Scientist: The target is 4,4'-diaponeurosporenoate glycosyltransferase from Micrococcaceae. The site is a largely helical surface with adjoining loops, where small and nonpolar side chains are bordered by arginines.

The target sequence is: MTAPLDAVVIVVPARNEEALLRRCLVALTGATARFHILFPHVPVSVTVVLDRTTDASDQVIADFAQVEVVHSDAGCVGAARNIGIRRALENTGAPAGHTWILNTDADSVVPRDWIEQHWRLGLEGWDVVVGTVEPVRQELSAHQHLLWRQAHTLAEGHPHIHGANLAFRASAYRELGGFKSIPVHEDREFVHAARAGGLRVRATDLTRIRTSGRHHSTVHNGFASYLSRLPALEVPAEP

The starting design, a 75-residue minibinder, is: MTKREEALLRLKELKKDPDLFRDLVAVYLYSFGLEDPETAKDFMENPYENMVKAVNEMNEKELRFILDQIDYIDQ

A model of the two together, with the target as the first chain:
Amino acid sequence: MTAPLDAVVIVVPARNEEALLRRCLVALTGATARFHILFPHVPVSVTVVLDRTTDASDQVIADFAQVEVVHSDAGCVGAARNIGIRRALENTGAPAGHTWILNTDADSVVPRDWIEQHWRLGLEGWDVVVGTVEPVRQELSAHQHLLWRQAHTLAEGHPHIHGANLAFRASAYRELGGFKSIPVHEDREFVHAARAGGLRVRATDLTRIRTSGRHHSTVHNGFASYLSRLPALEVPAEP
Amino acid sequence: MTKREEALLRLKELKKDPDLFRDLVAVYLYSFGLEDPETAKDFMENPYENMVKAVNEMNEKELRFILDQIDYIDQ
Repeated sequence: MTAPLDAVVIVVPARNEEALLRRCLVALTGATARFHILFPHVPVSVTVVLDRTTDASDQVIADFAQVEVVHSDAGCVGAARNIGIRRALENTGAPAGHTWILNTDADSVVPRDWIEQHWRLGLEGWDVVVGTVEPVRQELSAHQHLLWRQAHTLAEGHPHIHGANLAFRASAYRELGGFKSIPVHEDREFVHAARAGGLRVRATDLTRIRTSGRHHSTVHNGFASYLSRLPALEVPAEP
Repeated sequence: MTKREEALLRLKELKKDPDLFRDLVAVYLYSFGLEDPETAKDFMENPYENMVKAVNEMNEKELRFILDQIDYIDQ
């Protein structure tokens, strides 16, 4: 038995991402257009939440006519996600049980079939889908990439939770009460609550996104912090 | 080379892969407000020729947008 869906909403939190937001929106536009070919009667919306943003991100968004912008002073990614989702749901005509919510980050690049793959999983009856993330290879040193690969599994059934690649049914979102406004791990807490509540959660590599190697805080907060500390350990002493 | 000349050259190369070219046409129709089913059907009867005509009519901002999309598709 399939679980019906009638709409897709995509939410992107951003804070001072003028340098990376364009490639994110180019990818979302391309993925949306490809999805539209396959499902021409399903509306798709893209909402960017500019959270405490002071750079030129608004100018970047202006080049993307079908992207809605929402401004936020929350200073917290979980709250920014909630703001964007609630705005997108107000603007959709579909019932919450038939609305598929996709999340990515402003420093991320989705593949051309990203929306399609998440959509098909929603139709199979999954309530929450957690995709994989891989940093843009050219933005890491070979050593950083090796450390990242040793810590990450890119496979079906992977153990990771990434807010940059997270989809769920809007009725599940409402049942769980949305994202907590906490400093870190809002994504992990959401998925854990979904599992504890008996919702169907799928971990997949079918929707793998690429993300910026600049920080890695959106992919693995502890890992990005670990990488930044390597020179501070002063392991190499001059002979 | 001008952006228009680059876009026309890139269309010629991209059409060698029909799936990628269809993705480009899709993003053009969607982003330029031409996604209505009957309009899209008519456009897809001659997609390469219609894209060439479209590129010849684009301004600099539209050409930048299309080149960004080709870069994304061609990765």

How do they meet?

Colleague: Every structure and binding effect here is computed rather than measured. The binder's second helix lays A26, V27 and Y30 along the target's T29 to I37, while its D23 forms salt bridges with target R34 and R112. From the fifth helix, binder F65, D68, Q69 and Y72 cover the area around target V26 and the neighbouring loops.

Scientist: What about Y to R at position 30 with Q to R at position 69?

Colleague: That variant is predicted to weaken binding greatly. Binder Y30 originally rests against target T32, A33, H36 and Q66, and Q69 hydrogen bonds to the backbone of target V26. With the arginines, the binder cannot be placed reliably. Extra positive charge may suit this arginine-bordered site poorly. The starting design remains the incumbent.

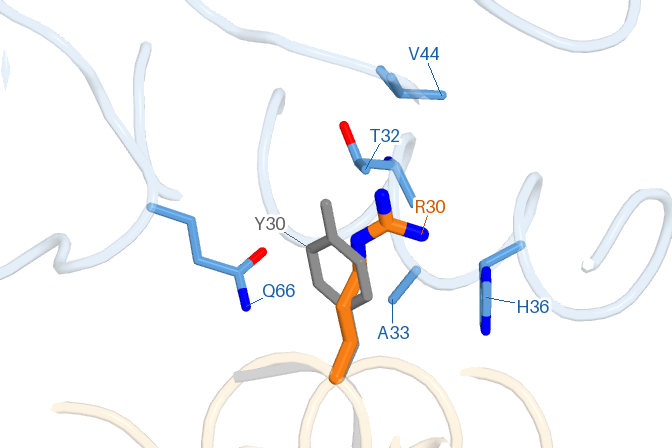
Y to R at position 30, overlaid on the earlier pose, with the old side chain gray, the new one orange, and target T32, A33, H36, V44 and Q66 blue. Here and below, any dashes link polar atoms that lie close in one sampled model; the text follows the consensus of the predictions, so the two can differ.

Scientist: And A to V at position 26 with D to N at position 68?

Colleague: Predicted binding is sharply reduced. Binder V26 reaches target A33 as well as I37, and binder R64 gains a salt bridge to target D63, but N68 only grazes target V26, where the aspartate sat closely. Crowding at 26 or the lost charge at 68 could be responsible.

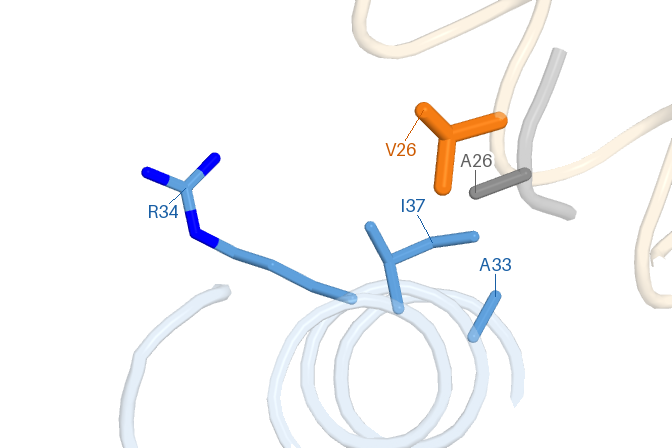
A to V at position 26, with target A33, R34 and I37.

Scientist: What does E to S at position 35 do?

Colleague: It is predicted to strengthen binding. In this binder loop, glutamate simply leans against target H36, whereas serine hydrogen bonds to it. The short hydroxyl side chain seems a better match, although binder F65 loses contact with target F64. This variant becomes the incumbent.

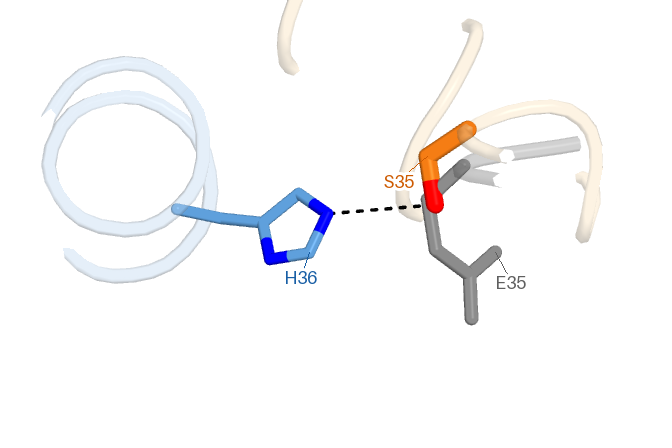
E to S at position 35, with target H36.

Scientist: Building on that, L to K at position 20 and V to F at position 27?

Colleague: The pair is expected to enhance affinity, and both swaps carry forward. Position 20 only brushes target R112 either way. Position 27 shifts from target A33 to T29, and binder I73 settles against target R112, while binder R64 and F65 lose contact with target R22 and T29, respectively. The broader aromatic surface plausibly helps, but its effect is not isolated.

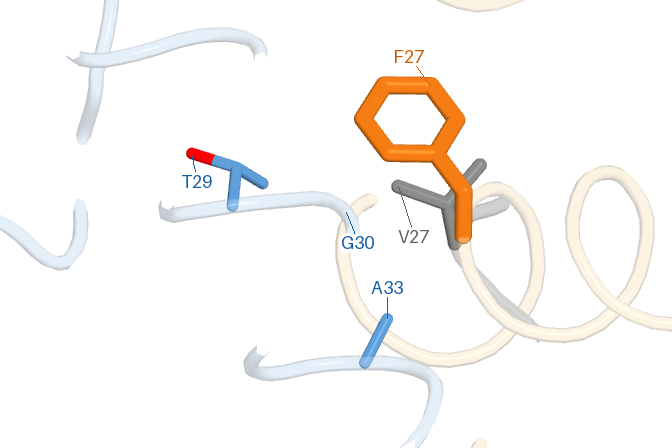
V to F at position 27, with target T29, G30 and A33.

Scientist: How about D to L at position 23 with Y to R at position 30?

Colleague: They are predicted to be strongly deleterious, and no dependable pose emerges. Leucine cannot reproduce the aspartate's salt bridges to target R34 and R112, and arginine replaces the ring lying over target T32 and A33. Either loss from the second helix could matter.

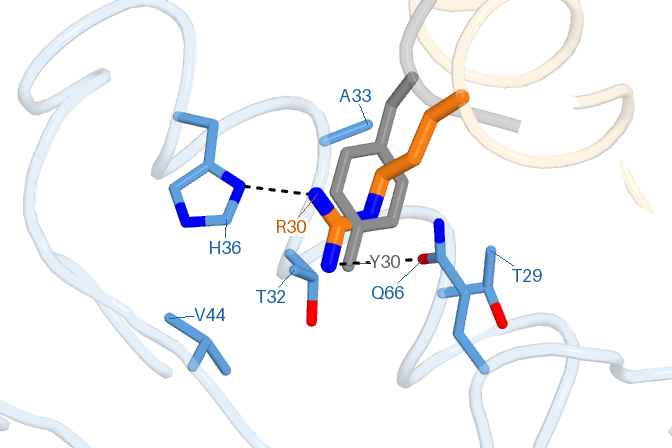
Y to R at position 30, with target T29, T32, A33, H36, V44 and Q66.

Scientist: Take R to L at position 22 and E to K at position 45.

Colleague: Predicted binding is essentially unchanged, so the incumbent stays. Binder R22 sits near the like charge of target R34, and leucine removes that without making a lasting contact. Position 45, in the third helix, engages nothing steadily in either form. The repulsion appears to cost little.

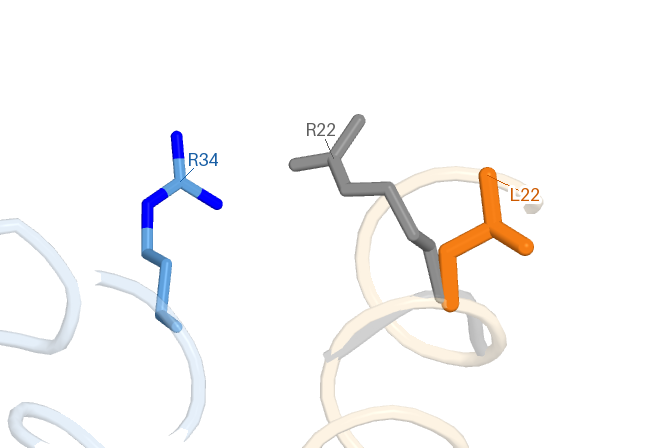
R to L at position 22, with target R34.

Scientist: What of S to Q at position 31 with Y to L at position 72?

Colleague: Together they are predicted to be neutral and are not kept. Leucine holds on to target V26 and A27 but gives up tyrosine's contacts with the target's V109 to R112 loop, including backbone hydrogen bonds. Binder S35 also loses its hydrogen bond. Meanwhile, binder Q31 bonds to the backbone of target D63, and F27, Y30 and R64 gain contacts, which may compensate.

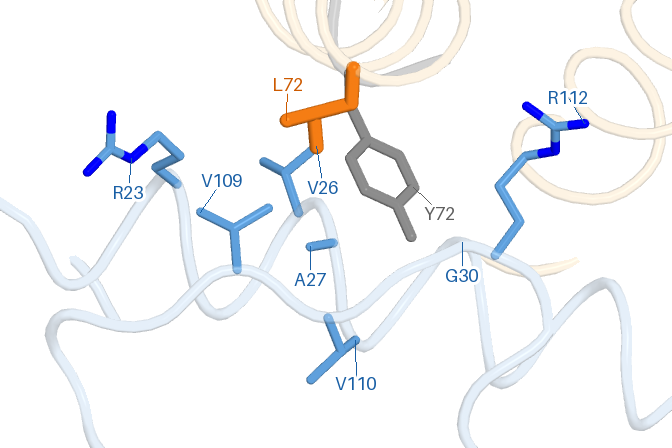
Y to L at position 72, with target R23, V26, A27, G30, V109, V110 and R112.

Scientist: And D to E at position 74?

Colleague: Affinity is expected to stay about the same. Neither acid has a persistent target contact from the end of the fifth helix, so the extra length presumably offers nothing. The incumbent stands.

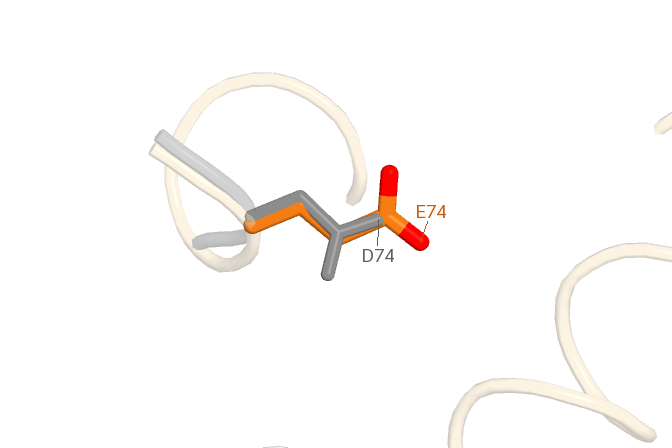
D to E at position 74, with no target residue near enough to draw.

Scientist: What happens with D to N at position 19 and Y to S at position 72?

Colleague: This variant is expected to reduce affinity severely. Position 19 loses only a glancing contact with target R112. Serine at 72 scarcely reaches target V26 and A27 and lets go of the loop, while binder A26 parts from target A33. Losing the ring's bulk is the likelier cause.

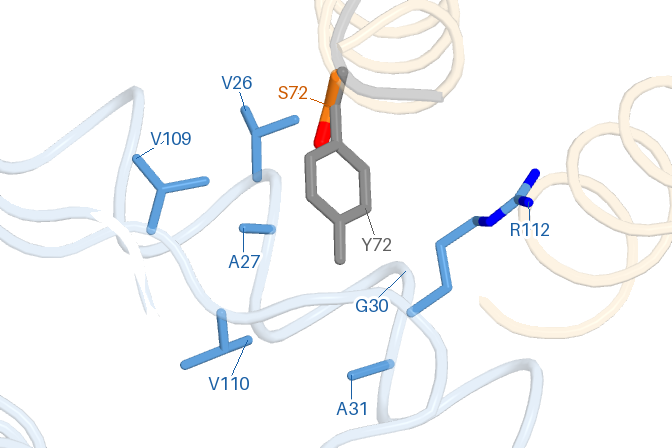
Y to S at position 72, with target V26, A27, G30, A31, V109, V110 and R112.

Scientist: Consider F to L at position 65 with Q to Y at position 69.

Colleague: Predicted binding is improved, making this the incumbent. Binder L65 still meets target F64. Y69 trades a hydrogen bond to the target backbone for close contact with target V26 and G30, where glycine probably leaves room for a flat ring. Nearby contacts also shift, with binder Y30 gaining target T29 and losing H36. Neither swap can be credited alone.

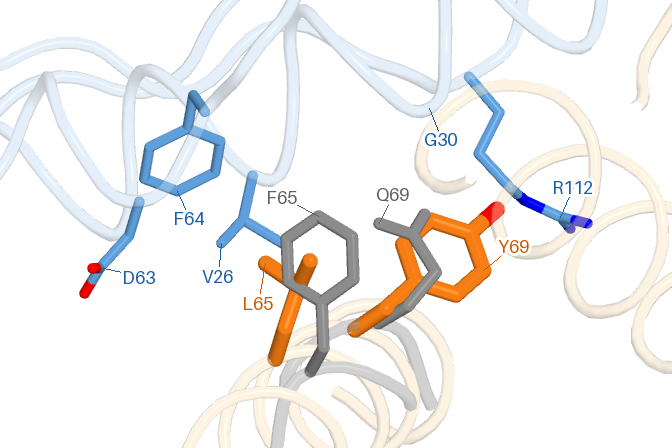
Q to Y at position 69 and F to L at position 65, with target V26, G30, D63, F64 and R112.

Scientist: What about F to H at position 27 with Y to E at position 72?

Colleague: That is predicted to weaken binding substantially. Histidine keeps phenylalanine's contact with target T29 but not G30. Glutamate forms a salt bridge with target R210 while abandoning the tyrosine's nonpolar contacts and backbone hydrogen bonds. The new charge pair apparently cannot repay those losses.

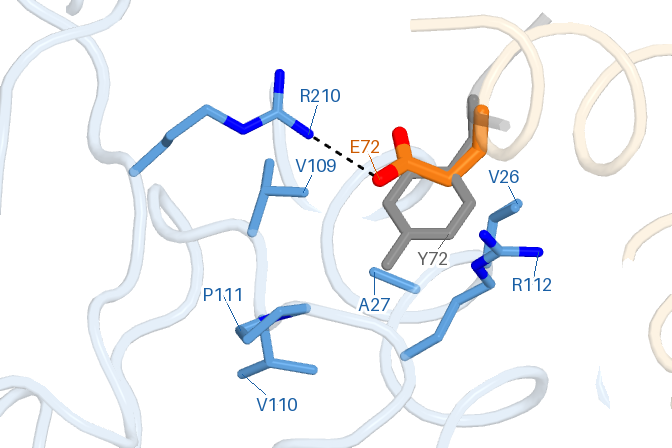
Y to E at position 72, with target V26, A27, V109, V110, P111, R112 and R210.

Scientist: And L to Y at position 65 with D to Q at position 68?

Colleague: Predicted binding is reduced. Position 65 meets target F64 either way. Glutamine lies against target R22 and V26 but lacks the aspartate's salt bridge to that arginine, and binder R64 loses contact with it too. The missing charge pair is a plausible cause, though the larger tyrosine may contribute.

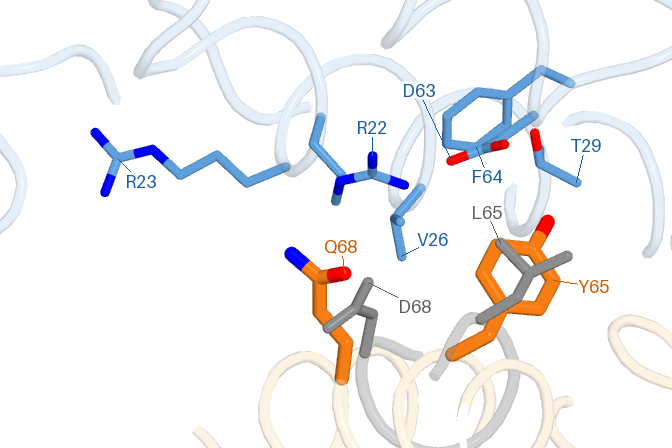
L to Y at position 65 and D to Q at position 68, with target R22, R23, V26, T29, D63 and F64.

Scientist: How does F to H at position 27 fare alone?

Colleague: It is predicted to be deleterious. Both rings touch target T29 and G30, but the smaller, more polar histidine may cover them less well, and binder S35 loses its backbone hydrogen bond to target H36. The penalty is milder than with E72 included, implying that the glutamate does harm of its own.

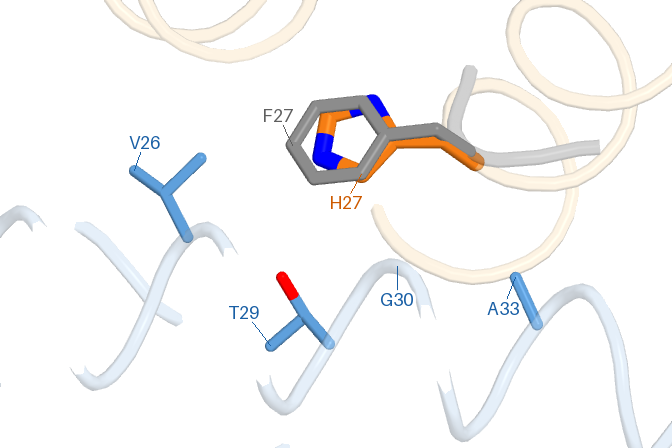
F to H at position 27, with target V26, T29, G30 and A33.

Scientist: What does R to E at position 64 do?

Colleague: The swap is predicted to be neutral and is not adopted. Arginine lies against target R22 despite their like charges, while glutamate hardly reaches it. Relief from repulsion may be offset by lost contact.

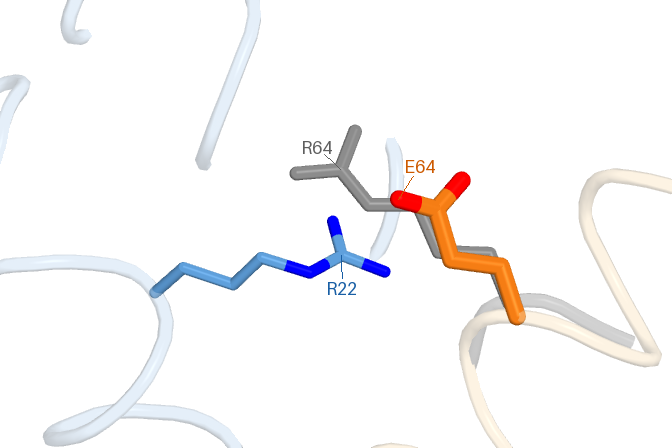
R to E at position 64, with target R22.

Scientist: Take F to D at position 27 with Y to Q at position 30.

Colleague: They are expected to reduce affinity greatly. Aspartate leaves target T29 and G30 for a salt bridge with R112, and glutamine loses the tyrosine's contact with target Q66. Binder D23 no longer pairs with target R34, and binder A26 leaves target A33 and I37. The rings together seem to keep the second helix seated.

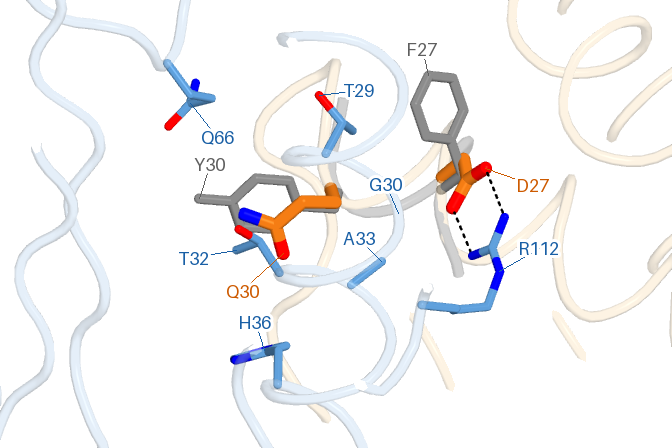
Y to Q at position 30 and F to D at position 27, with target T29, G30, T32, A33, H36, Q66 and R112.

Scientist: How about L to E at position 9 with K to L at position 20?

Colleague: Predicted binding is about the same, and the incumbent remains. Position 9, in the first helix, has no stable target contact, and either residue at 20 just skims target R112. Binder K61 gains contact with target D63 without evident benefit. This suggests that F27 mattered more than K20 when they arrived together.

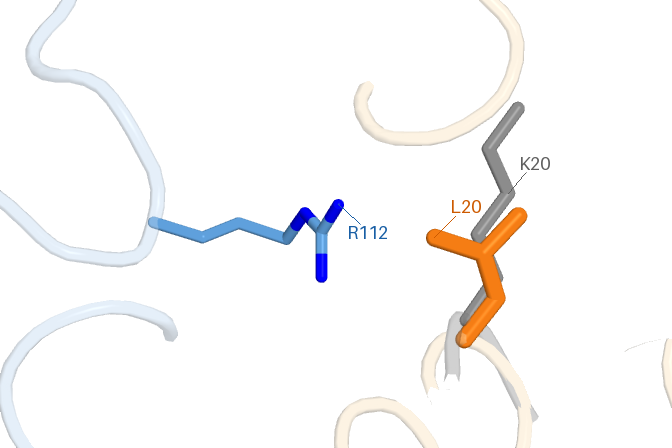
K to L at position 20, with target R112.

Scientist: And Y to I at position 69 with Y to S at position 72?

Colleague: That combination is predicted to be highly deleterious. The tyrosines span target V26, A27, G30 and the loop around V110, whereas their replacements only graze V26. Fresh contacts from binder Y30, K61 and D68 apparently cannot make up for the uncovered surface.

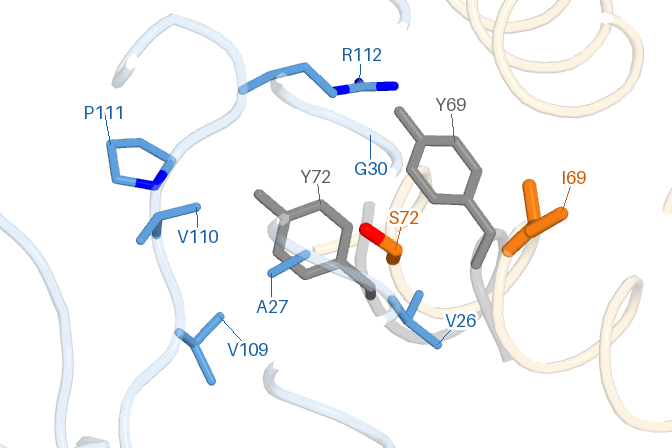
Y to S at position 72 and Y to I at position 69, with target V26, A27, G30, V109, V110, P111 and R112.

Scientist: What of K to L at position 20 with Q to E at position 75?

Colleague: Affinity is expected to change little, so neither is kept. Position 20 stays at the fringe of target R112. The binder's terminal glutamate turns a faint contact with target R210 into a salt bridge, but an exposed pair at a mobile chain end may be worth little.

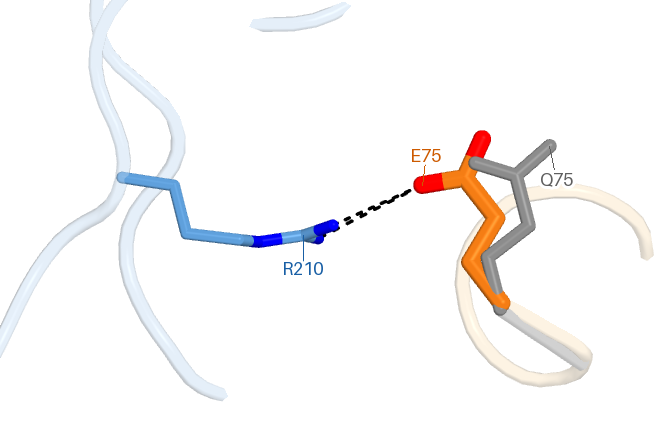
Q to E at position 75, with target R210.

Scientist: Which design is best overall?

Colleague: The incumbent, whose predicted binding is greatly improved over the start. It carries L to K at position 20, V to F at 27, E to S at 35, F to L at 65 and Q to Y at 69.

Its sequence is: MTKREEALLRLKELKKDPDKFRDLVAFYLYSFGLSDPETAKDFMENPYENMVKAVNEMNEKELRLILDYIDYIDQ

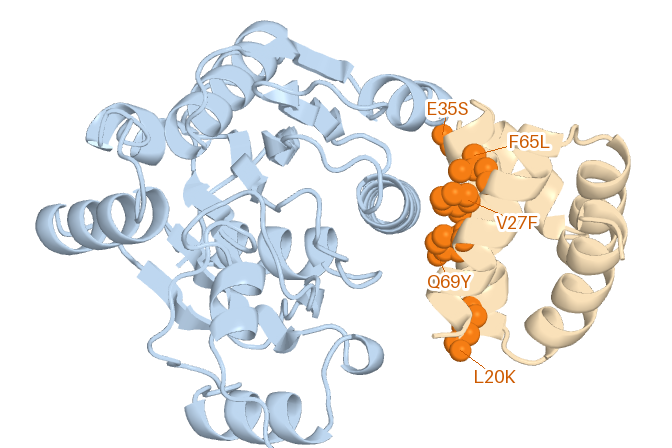
The whole final complex, with the target pale blue, the binder pale orange and side chains that differ from the start as orange spheres.

Scientist: So what does this target want from a binder?

Colleague: The predictions favor broad rings over the target's small helical residues from V26 to A33: phenylalanine at binder position 27 and tyrosines at 30, 69 and 72, the last also hydrogen bonding to the target's loop backbone. Leucine at 72 is tolerated, at least alongside Q31. Around this core they favor serine at 35 beside target H36, with alanine at 26 and leucine at 65 supplying nonpolar contact. They also favor keeping binder D23 facing target R34 and R112, and D68 facing target R22, though neither acid is swapped alone.

The changes to avoid are those that replace the central rings with small, polar or charged side chains, even when a salt bridge results. Adjusting peripheral charges at binder positions 20, 22, 64 or 75 brings little predicted benefit.